# Sequential mutation of a 63-residue minibinder against a SpoU-type methyltransferase domain

The target was a tRNA/rRNA methyltransferase SpoU type domain-containing protein from Bacteria; the sequence used may be one domain of it.

Target sequence: MQLTHTHHSPASHNKEIIIVCDHVSGPANAGSIFRLADAFGVQEIIFCGNTPDVTSSRLRKTARNTERTVRFRESENITTTLINLREEGFNSIALEIDSTSIPIAEVHIANMSKISLVIGAESTGVTPEALKQCAVIAHIPMHGINSSMNVAQAAGIALYELTR

Starting binder, the first template: MDEDFDDLSDDEQFDAIEAIIKERKKKDGDERLEHLAYMVDIAKDSGDPSDQNLLRWLRRALN

Co-folded model of the target and the binder:
């Protein structure tokens, strides 16, 4: 049996993906993450720590109604969240740059059917306690010097690479 | 991408990338092109000051 493109959401991939946000609370970034989750067929967004106000008009305008269709929830404790996801079979990949991180395109995902993509606040990144729960720390290759990328843009690139 | 691309403003570079995606979609119904187009749309709405890193990545993804 062959599925046609018209029978799927805009994203067609063989993996179950959840986005876990570590203190990502800004309405513009959260709204963009909702749009990305919709576009890439993400199963759920989990906002941990400082969470966005999903009822705000700023977020709703930025999300362009995707906050009404994309499943999401809040959690006070990212460590517990990631432990529970691992028990459900998820492999957590943190989007962060440090001395141990590898390029996102080089993460070996062929044997991962369930992926949790962990993203952090721009000012603080992914917290150490969350990083300890992740199987892989991955970054987006850039020329690397004093360059930064918005967290939602980085999440989009990561989703693009993980859904190939 | 031609060599005068880098002389364009960020907004103009995003518009050029959108045009390239549109032309390729006429020839190839690649779902991945739709993902790139949506990422461009989201980036244009956000107005992030670090757009050059995203633009550079997008150019490589289209090559």
């Amino acid at each position: 049996m062959q599925l046609t493109h018209t029978h799927h959401s805009p994203a067609s991939h063989n993996k179950e993906i959840i986005i876990v946000c570590d203190h990502v609370s800004g309405p513009a970034n959260a709204g963009s993450i909702f749009r990305l989750a919709d576009a890439f067929g993400v199963q759920e967004i989990i906002f941990c720590g400082n969470t966005p106000d999903v009822t705000s008009s700023r977020l709703r305008k930025t999300a362009r109604n995707t906050e009404r269709t994309v499943r999401f929830r809040e959690s006070e404790n990212i460590t517990t969240t990631l432990i529970n996801l691992r028990e459900e079979g998820f492999n957590s990949i943190a989007l962060e740059i440090d001395s141990t991180s590898i390029p996102i395109a080089e993460v070996h995902i062929a044997n991962m059917s369930k992926i949790s993509l962990v993203i952090g606040a721009e000012s603080t990144g992914v917290t150490p306690e969350a990083l300890k729960q992740c199987a892989v720390i991955a970054h987006i290759p850039m020329h690397g010097i004093n360059s930064s990328m918005n967290v939602a843009q980085a999440a989009g690139i990561a989703l693009y690479e993980l859904t190939r | 991408m031609d060599e005068d691309f880098d002389d364009l403003s960020d907004d103009e570079q995003f518009d050029a990338i959108e045009a390239i995606i549109k032309e390729r979609k006429k020839k190839d119904g690649d779902e991945r092109l739709e993902h790139l187009a949506y990422m461009v749309d989201i980036a244009k709405d956000s107005g992030d000051p670090s757009d050059q890193n995203l633009l550079r990545w997008l150019r490589r993804a289209l090559n």

All structures and outcomes below are computed, not measured: each effect on binding reflects how a structure prediction model judged the modelled interface.

## 1. S to L at position 46

The first mutant carried a single mutation, S to L at position 46 in helix 2 of the binder. Predicted affinity rose, and the mutant became the new template. In the starting design, S46 had no steady contact with the target. L46 lay against the target's A28, a small nonpolar residue. The likely reason is that a greasy side chain suited this nonpolar neighbor better than a short polar one. Nearby, the binder's S50 also came into contact with the target's M149.

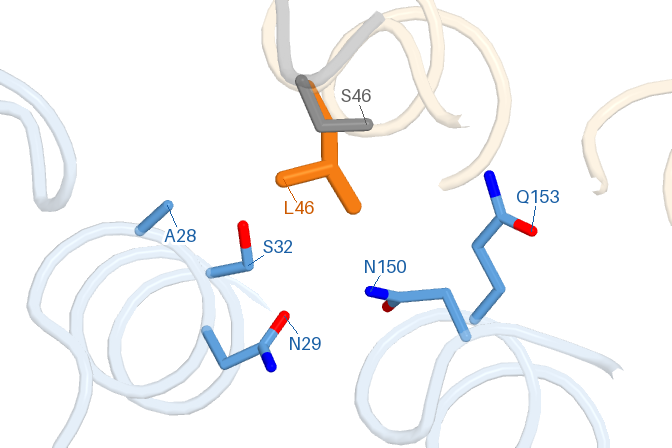
Close-up of S46L, with the old side chain in gray, the new one in orange and target residues including A28, N29 and S32 in blue. The close-ups each come from a single predicted structure, whose polar contacts are dashed; a bond that most other predictions lack is treated as absent in the text.

## 2. H to Q at position 35, L to S at position 36, M to Y at position 39 and D to H at position 48

This mutant combined three mutations in helix 2, H35Q, L36S and M39Y, with D48H in the following loop. Together they were predicted to be severely damaging, and the template was kept. In the template, H35 touched the target's F40 and Y160, L36 touched Y160, and M39 reached F40, G156, I157 and Y160. D48 hydrogen-bonded to the target's N150. The mutant could not be placed reliably on the target, so its new contacts cannot be read. Replacing the greasy L36 with a small polar serine probably weakened the nonpolar surface, but the four effects cannot be separated.

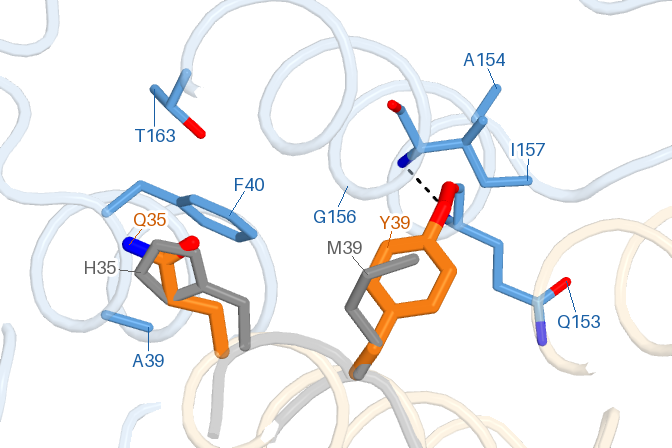
Close-up of M39Y and H35Q, with target residues including F40, G156 and I157.

## 3. W to F at position 57

A single mutation replaced W with F at position 57, in helix 3 of the binder. The mutant was inferior to the template by the score and was not carried forward. W57 had rested against the target's I157 and Y160, and F57 touched the same two residues. The direct contacts therefore do not explain the fall. Other changes accompanied it: the binder's D48 lost its hydrogen bond and contact with N150, and S50 moved off M149, while N53 and R56 gained contacts around H143 and S147. Which of these shifts mattered, if any, cannot be told.

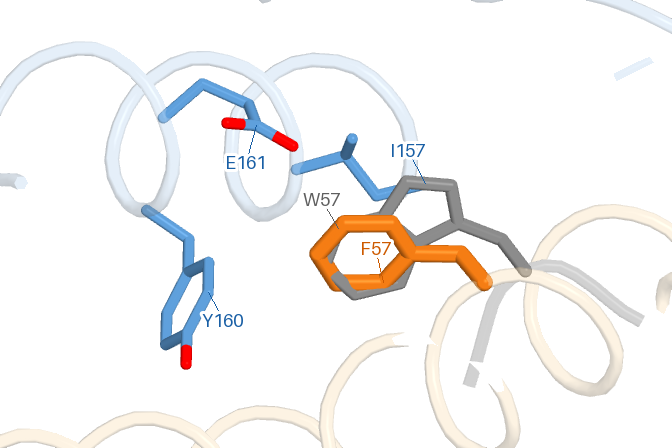
Close-up of W57F, with target residues I157, Y160 and E161.

## 4. D to E at position 48

Here D was changed to E at position 48, in the loop between helices 2 and 3. The mutation was predicted to impair binding, so the template stayed as it was. D48 had both touched the target's N150 and hydrogen-bonded to it. E48 kept the touch but lost the hydrogen bond. Both residues carry a negative charge, so charge was not the difference. The longer side chain of E probably held its acid group less favorably for N150.

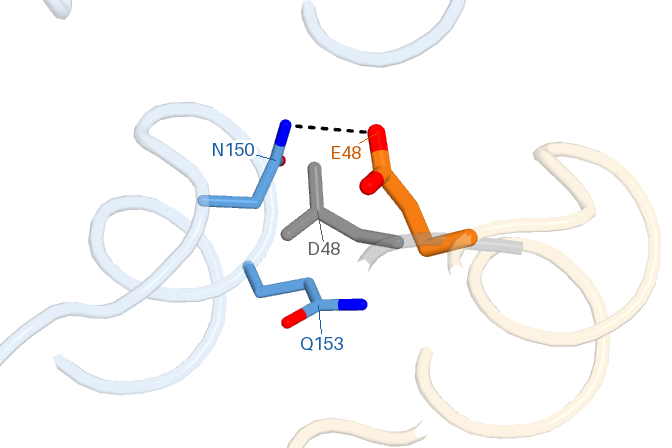
Close-up of D48E, with target residues N150 and Q153.

## 5. H to Q at position 35, D to Q at position 41, S to D at position 50 and N to S at position 53

Four polar substitutions were combined: H35Q and D41Q in helix 2, S50D in the loop and N53S in helix 3. They were tolerated as a group, with predicted affinity essentially unchanged, and the template was retained. Q35 kept contact with the target's F40 but not Y160. Q41, now uncharged, lost the salt bridge that D41 had made with R35. D50 exchanged contacts with M149 and N150 for a hydrogen bond to S148. S53 gave up M142 but still hydrogen-bonded to the backbone of S148. The retained polar contacts may have offset the losses, though individual effects could have canceled.

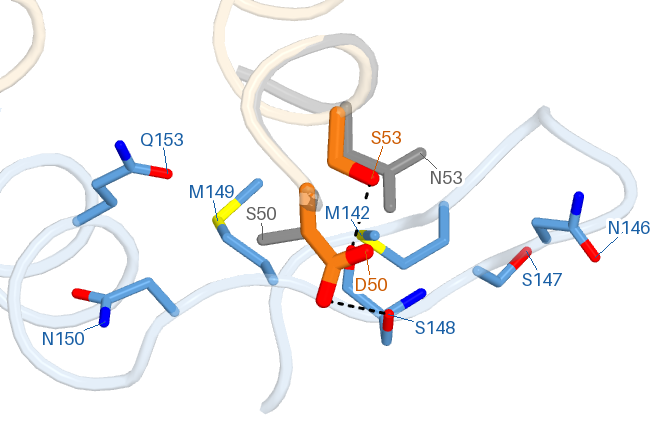
Close-up of N53S and S50D, with target residues including M142, S148 and M149.

## 6. R to I at position 32, L to I at position 36, I to K at position 42 and N to I at position 53

This mutant joined R32I, L36I and I42K in helix 2 with N53I in helix 3. Predicted affinity fell steeply, and the template was unchanged. R32 had hydrogen-bonded to T163 and to the backbone of Y160 on the target. I42 had sat among the target's S32, R35 and L36, and N53 had hydrogen-bonded to the backbone of N146 and S148. The mutant had no dependable placement from which to read new contacts. An isoleucine cannot replace the side-chain hydrogen bonds of R32 or N53, and K42 would have brought positive charge near the target's R35. These are plausible causes, not isolated ones.

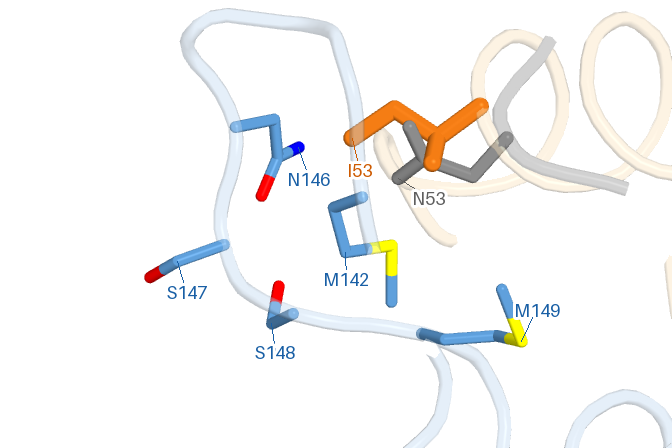
Close-up of N53I, with target residues including M142, N146 and S148.

## 7. D to H at position 48, S to L at position 50, D to T at position 51 and N to Y at position 53

Three loop mutations, D48H, S50L and D51T, were paired with N53Y at helix 3. The combination was predicted to be strongly damaging, and the template remained in place. H48 still touched the target's N150 but no longer hydrogen-bonded to it. L50 lost its hydrogen bond to the backbone of N150, and T51 lost the one D51 had made to Q153. Y53, by contrast, spread over I140, P141, M142 and M149. The larger side chain thus gained contact while the mutant declined; lost loop hydrogen bonds may have contributed, but the contacts do not settle the cause.

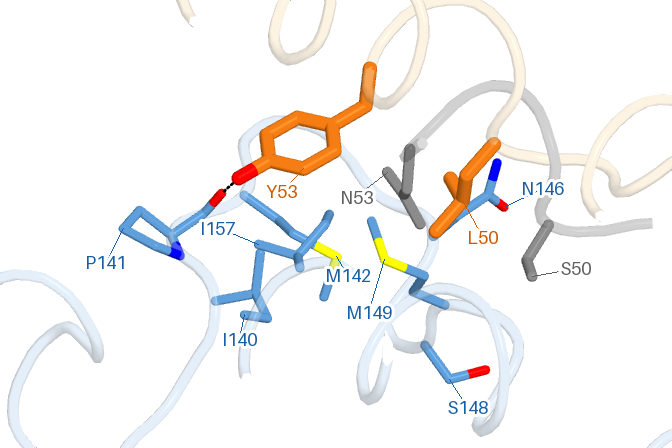
Close-up of N53Y and S50L, with target residues including I140, P141, M142 and M149.

## 8. S to D at position 50

The mutation S to D at position 50 was tested alone in the loop. It was predicted to be neutral, and the template was not replaced. S50 had touched the target's M149 and hydrogen-bonded to the backbone of N150. D50 instead hydrogen-bonded to N146 and S148. One set of polar contacts was probably exchanged for another of similar worth, in an area of the target rich in polar groups.

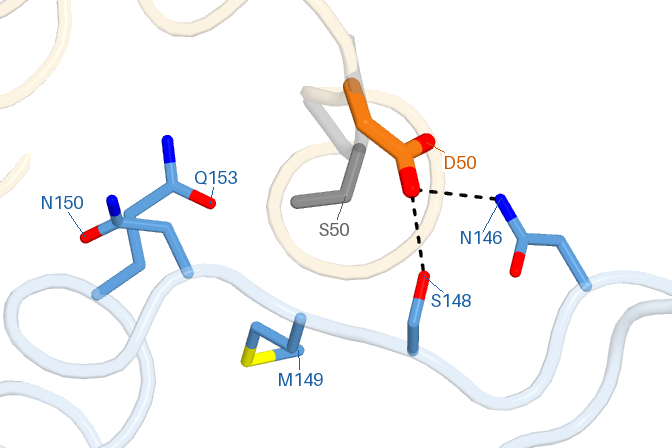
Close-up of S50D, with target residues including N146, S148, M149 and N150.

## 9. K to I at position 25, Y to T at position 38, D to E at position 48 and W to F at position 57

This mutant combined K25I in helix 1, Y38T in helix 2, D48E in the loop and W57F in helix 3. The set was predicted to be advantageous, and all four mutations entered the new template. Position 25 had no steady target contact before or after. T38 still touched the target's A39, despite being smaller than Y38. E48 lost N150, but its backbone hydrogen-bonded to Q153. F57 kept I157 and Y160. Elsewhere, the binder's E31 hydrogen-bonded to S12, and R56 met H143. D48E and W57F had each been inferior alone, so the gain depended on the combination or on K25I or Y38T; the contacts do not show which.

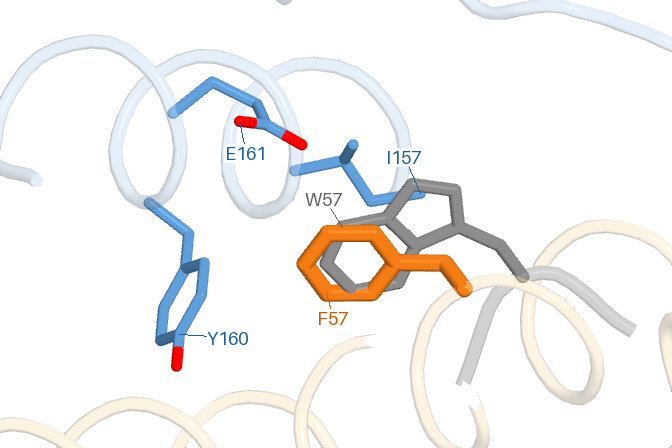
Close-up of W57F, with target residues I157, Y160 and E161.

## 10. F to I at position 57

In the new template, F was replaced with I at position 57 of helix 3. The mutant scored below the template and was set aside. F57 had touched both I157 and Y160 of the target, whereas I57 touched only I157. The binder's M39 gained contact with Y160, and R56 hydrogen-bonded to the backbone of P141, but neither restored the predicted affinity. An aromatic side chain probably suited the aromatic Y160 better than a branched aliphatic one.

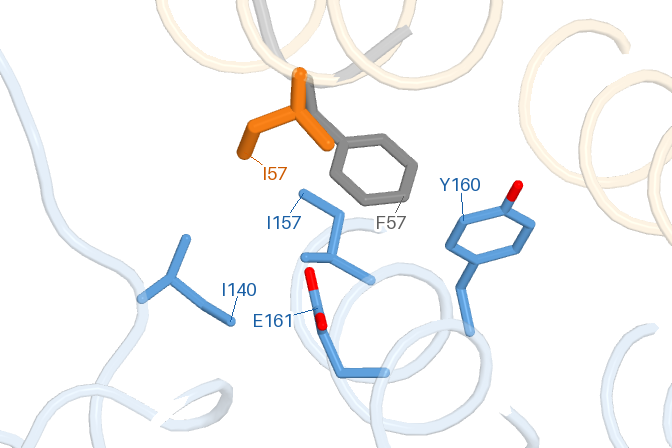
Close-up of F57I, with target residues I140, I157, Y160 and E161.

## 11. H to Q at position 35, D to P at position 51, N to P at position 53 and F to W at position 57

H35Q in helix 2, D51P in the loop, and N53P and F57W in helix 3 were made together. Predicted affinity was nearly level with that of the template, which was kept. Q35 preserved the hydrogen bond to the backbone of the target's A39 and the contact with F40. P53 still touched M142 but lost the hydrogen bonds N53 had made to S147 and the backbone of H143. W57 covered I157 and Y160 and added a hydrogen bond to E161. That gain may have balanced the losses at position 53, but the combination hides the separate contributions.

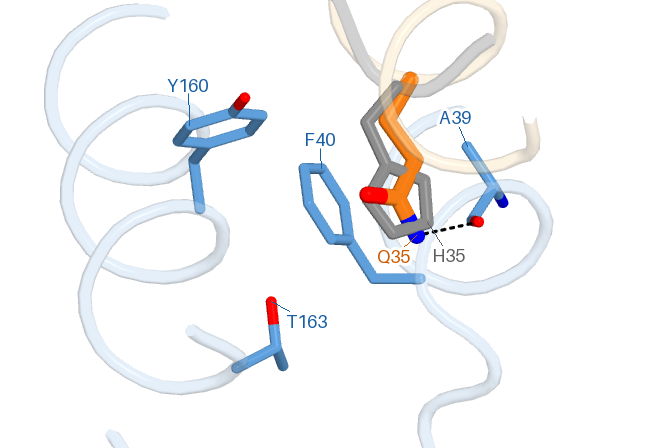
Close-up of H35Q, with target residues A39, F40, Y160 and T163.

## 12. R to F at position 32, T to W at position 38, I to T at position 42 and A to H at position 43

All four mutations fell in helix 2: R32F, T38W, I42T and A43H. The mutant was far inferior by the score, and the template was unchanged. R32 had hydrogen-bonded to T163 and the backbone of Y160, T38 had touched A39, and I42 had nestled among S32, R35 and L36, all on the target. A43 had only slight contact with Q153. No trustworthy arrangement was predicted for the mutant. F32 could not supply the hydrogen bonds of R32, and T42 was smaller and more polar than I42; either may have contributed, as may the bulkier residues at 38 and 43.

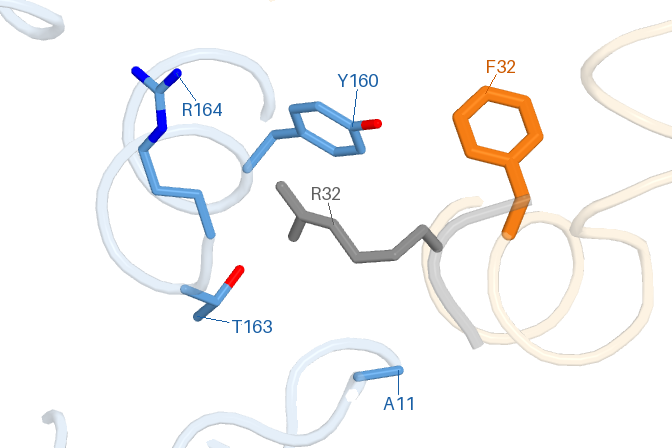
Close-up of R32F, the variant laid onto the earlier design's pose, with target residues A11, Y160, T163 and R164.

## 13. H to Q at position 35

H35Q was then tested alone in helix 2. It was predicted to be tolerated, with no meaningful change, and the template kept H35. Both side chains hydrogen-bonded to the backbone of the target's A39 and touched F40. Q35 also touched A39 but lost Y160, and the binder's E31 lost its hydrogen bond to S12. Glutamine, like histidine, is polar and can hydrogen-bond, which probably explains the tolerance.

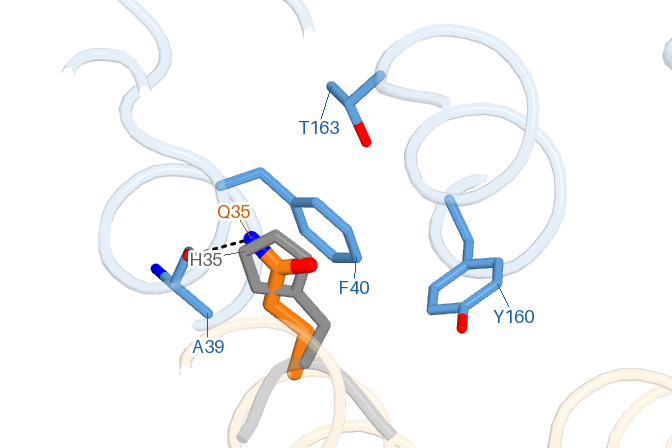
Close-up of H35Q, with target residues A39, F40, Y160 and T163.

## 14. R to A at position 56

This mutation cut the long, charged R56 in helix 3 back to A. The predicted effect was negligible, and the template stayed. R56 had hydrogen-bonded to the target's H143 and lain against it; A56 kept only the touch. The hydrogen bond was probably worth little here, perhaps because R56 and H143 offered no opposite charges to pair.

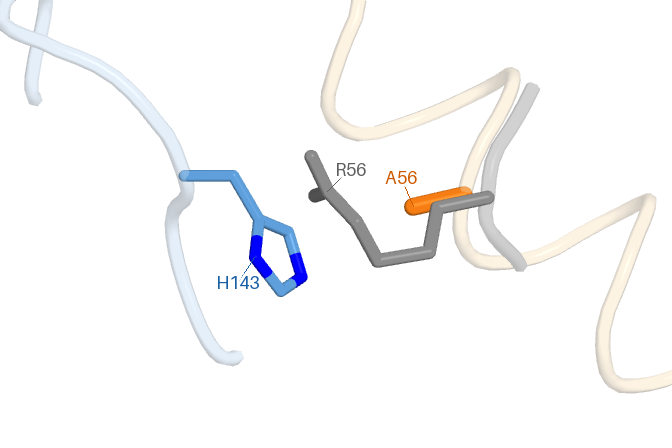
Close-up of R56A, with target residue H143.

## 15. D to E at position 41

At position 41 in helix 2, D was lengthened to E. Predicted binding was much the same, and the template was retained. D41 had come only marginally near the target's R35, while E41 formed a salt bridge with it. The binder's E31 lost its hydrogen bond to S12. The new charge pairing brought no clear gain, possibly because the binder's D45 already paired with R35.

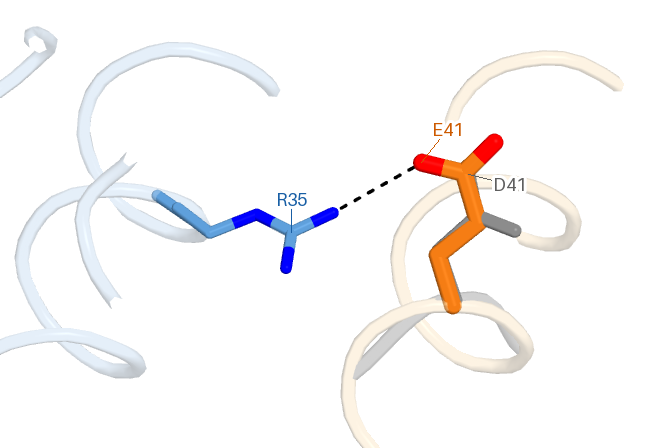
Close-up of D41E, with target residue R35.

## 16. E to S at position 48

The mutation replaced E with S at position 48 in the loop, removing a negative charge. It was predicted to be tolerated, and the template was again kept. The backbone of E48 had hydrogen-bonded to the target's Q153; S48 retained only a marginal contact there. Since the E48 side chain had made no steady contact of its own, its charge was probably dispensable in this setting.

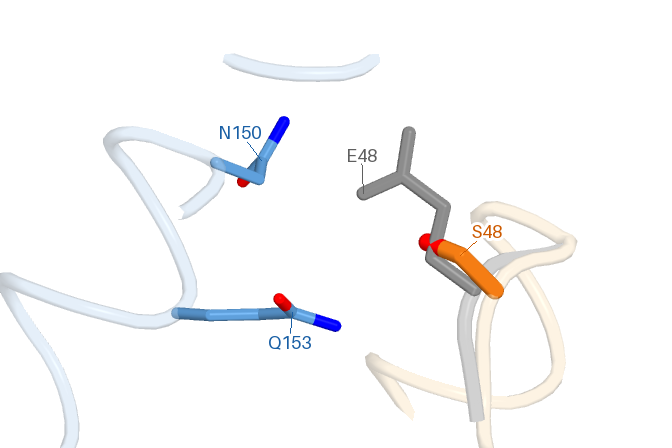
Close-up of E48S, with target residues N150 and Q153.

The best design overall was therefore the mutant of section 9, which combined S46L with K25I, Y38T, D48E and W57F. Its predicted affinity was far superior to that of the starting design.

Final binder: MDEDFDDLSDDEQFDAIEAIIKERIKKDGDERLEHLATMVDIAKDLGEPSDQNLLRFLRRALN

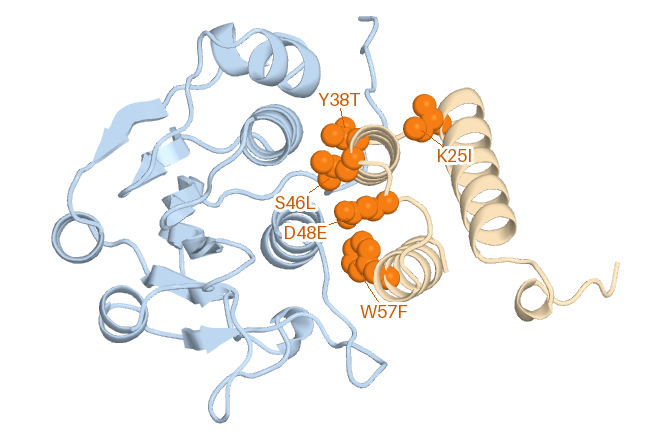
The whole final complex, with the target in pale blue, the binder in pale orange and the side chains that differ from the start as orange spheres.

## What this target wants from a binder

The predictions favor a nonpolar helix 2 face bordered by polar and charged residues. Leucine at 46, beside the target's A28, is the clearest single lesson. L36, M39 and I42 cover Y160, the G156 and I157 surface, and the S32, R35 and L36 patch. Polar replacements at 36 and 42 appeared only in failing groups, so keeping these residues nonpolar is prudent, not proven. The same caution applies to R32, whose hydrogen bonds reach T163 and the backbone of Y160.

Position 57 favors an aromatic residue against I157 and Y160. Isoleucine was inferior, while the choice between F and W depended on the rest of the binder. Acidic D45 pairs with the target's R35 and R64, and basic R60 with E161, although neither was varied.

Other positions are more forgiving. Position 35 accepts H or Q, 41 accepts D or E, 50 accepts S or D, and 56 accepts R or A. At 48, the best residue changes with the background. At 53, S and P passed within neutral groups, whereas I and Y appeared in damaging ones.

The predictions advise against giving up the aromatic at 57, and against replacing several helix 2 contact residues at once. They also caution that added contacts, such as those of Y53 or E41, need not improve predicted binding.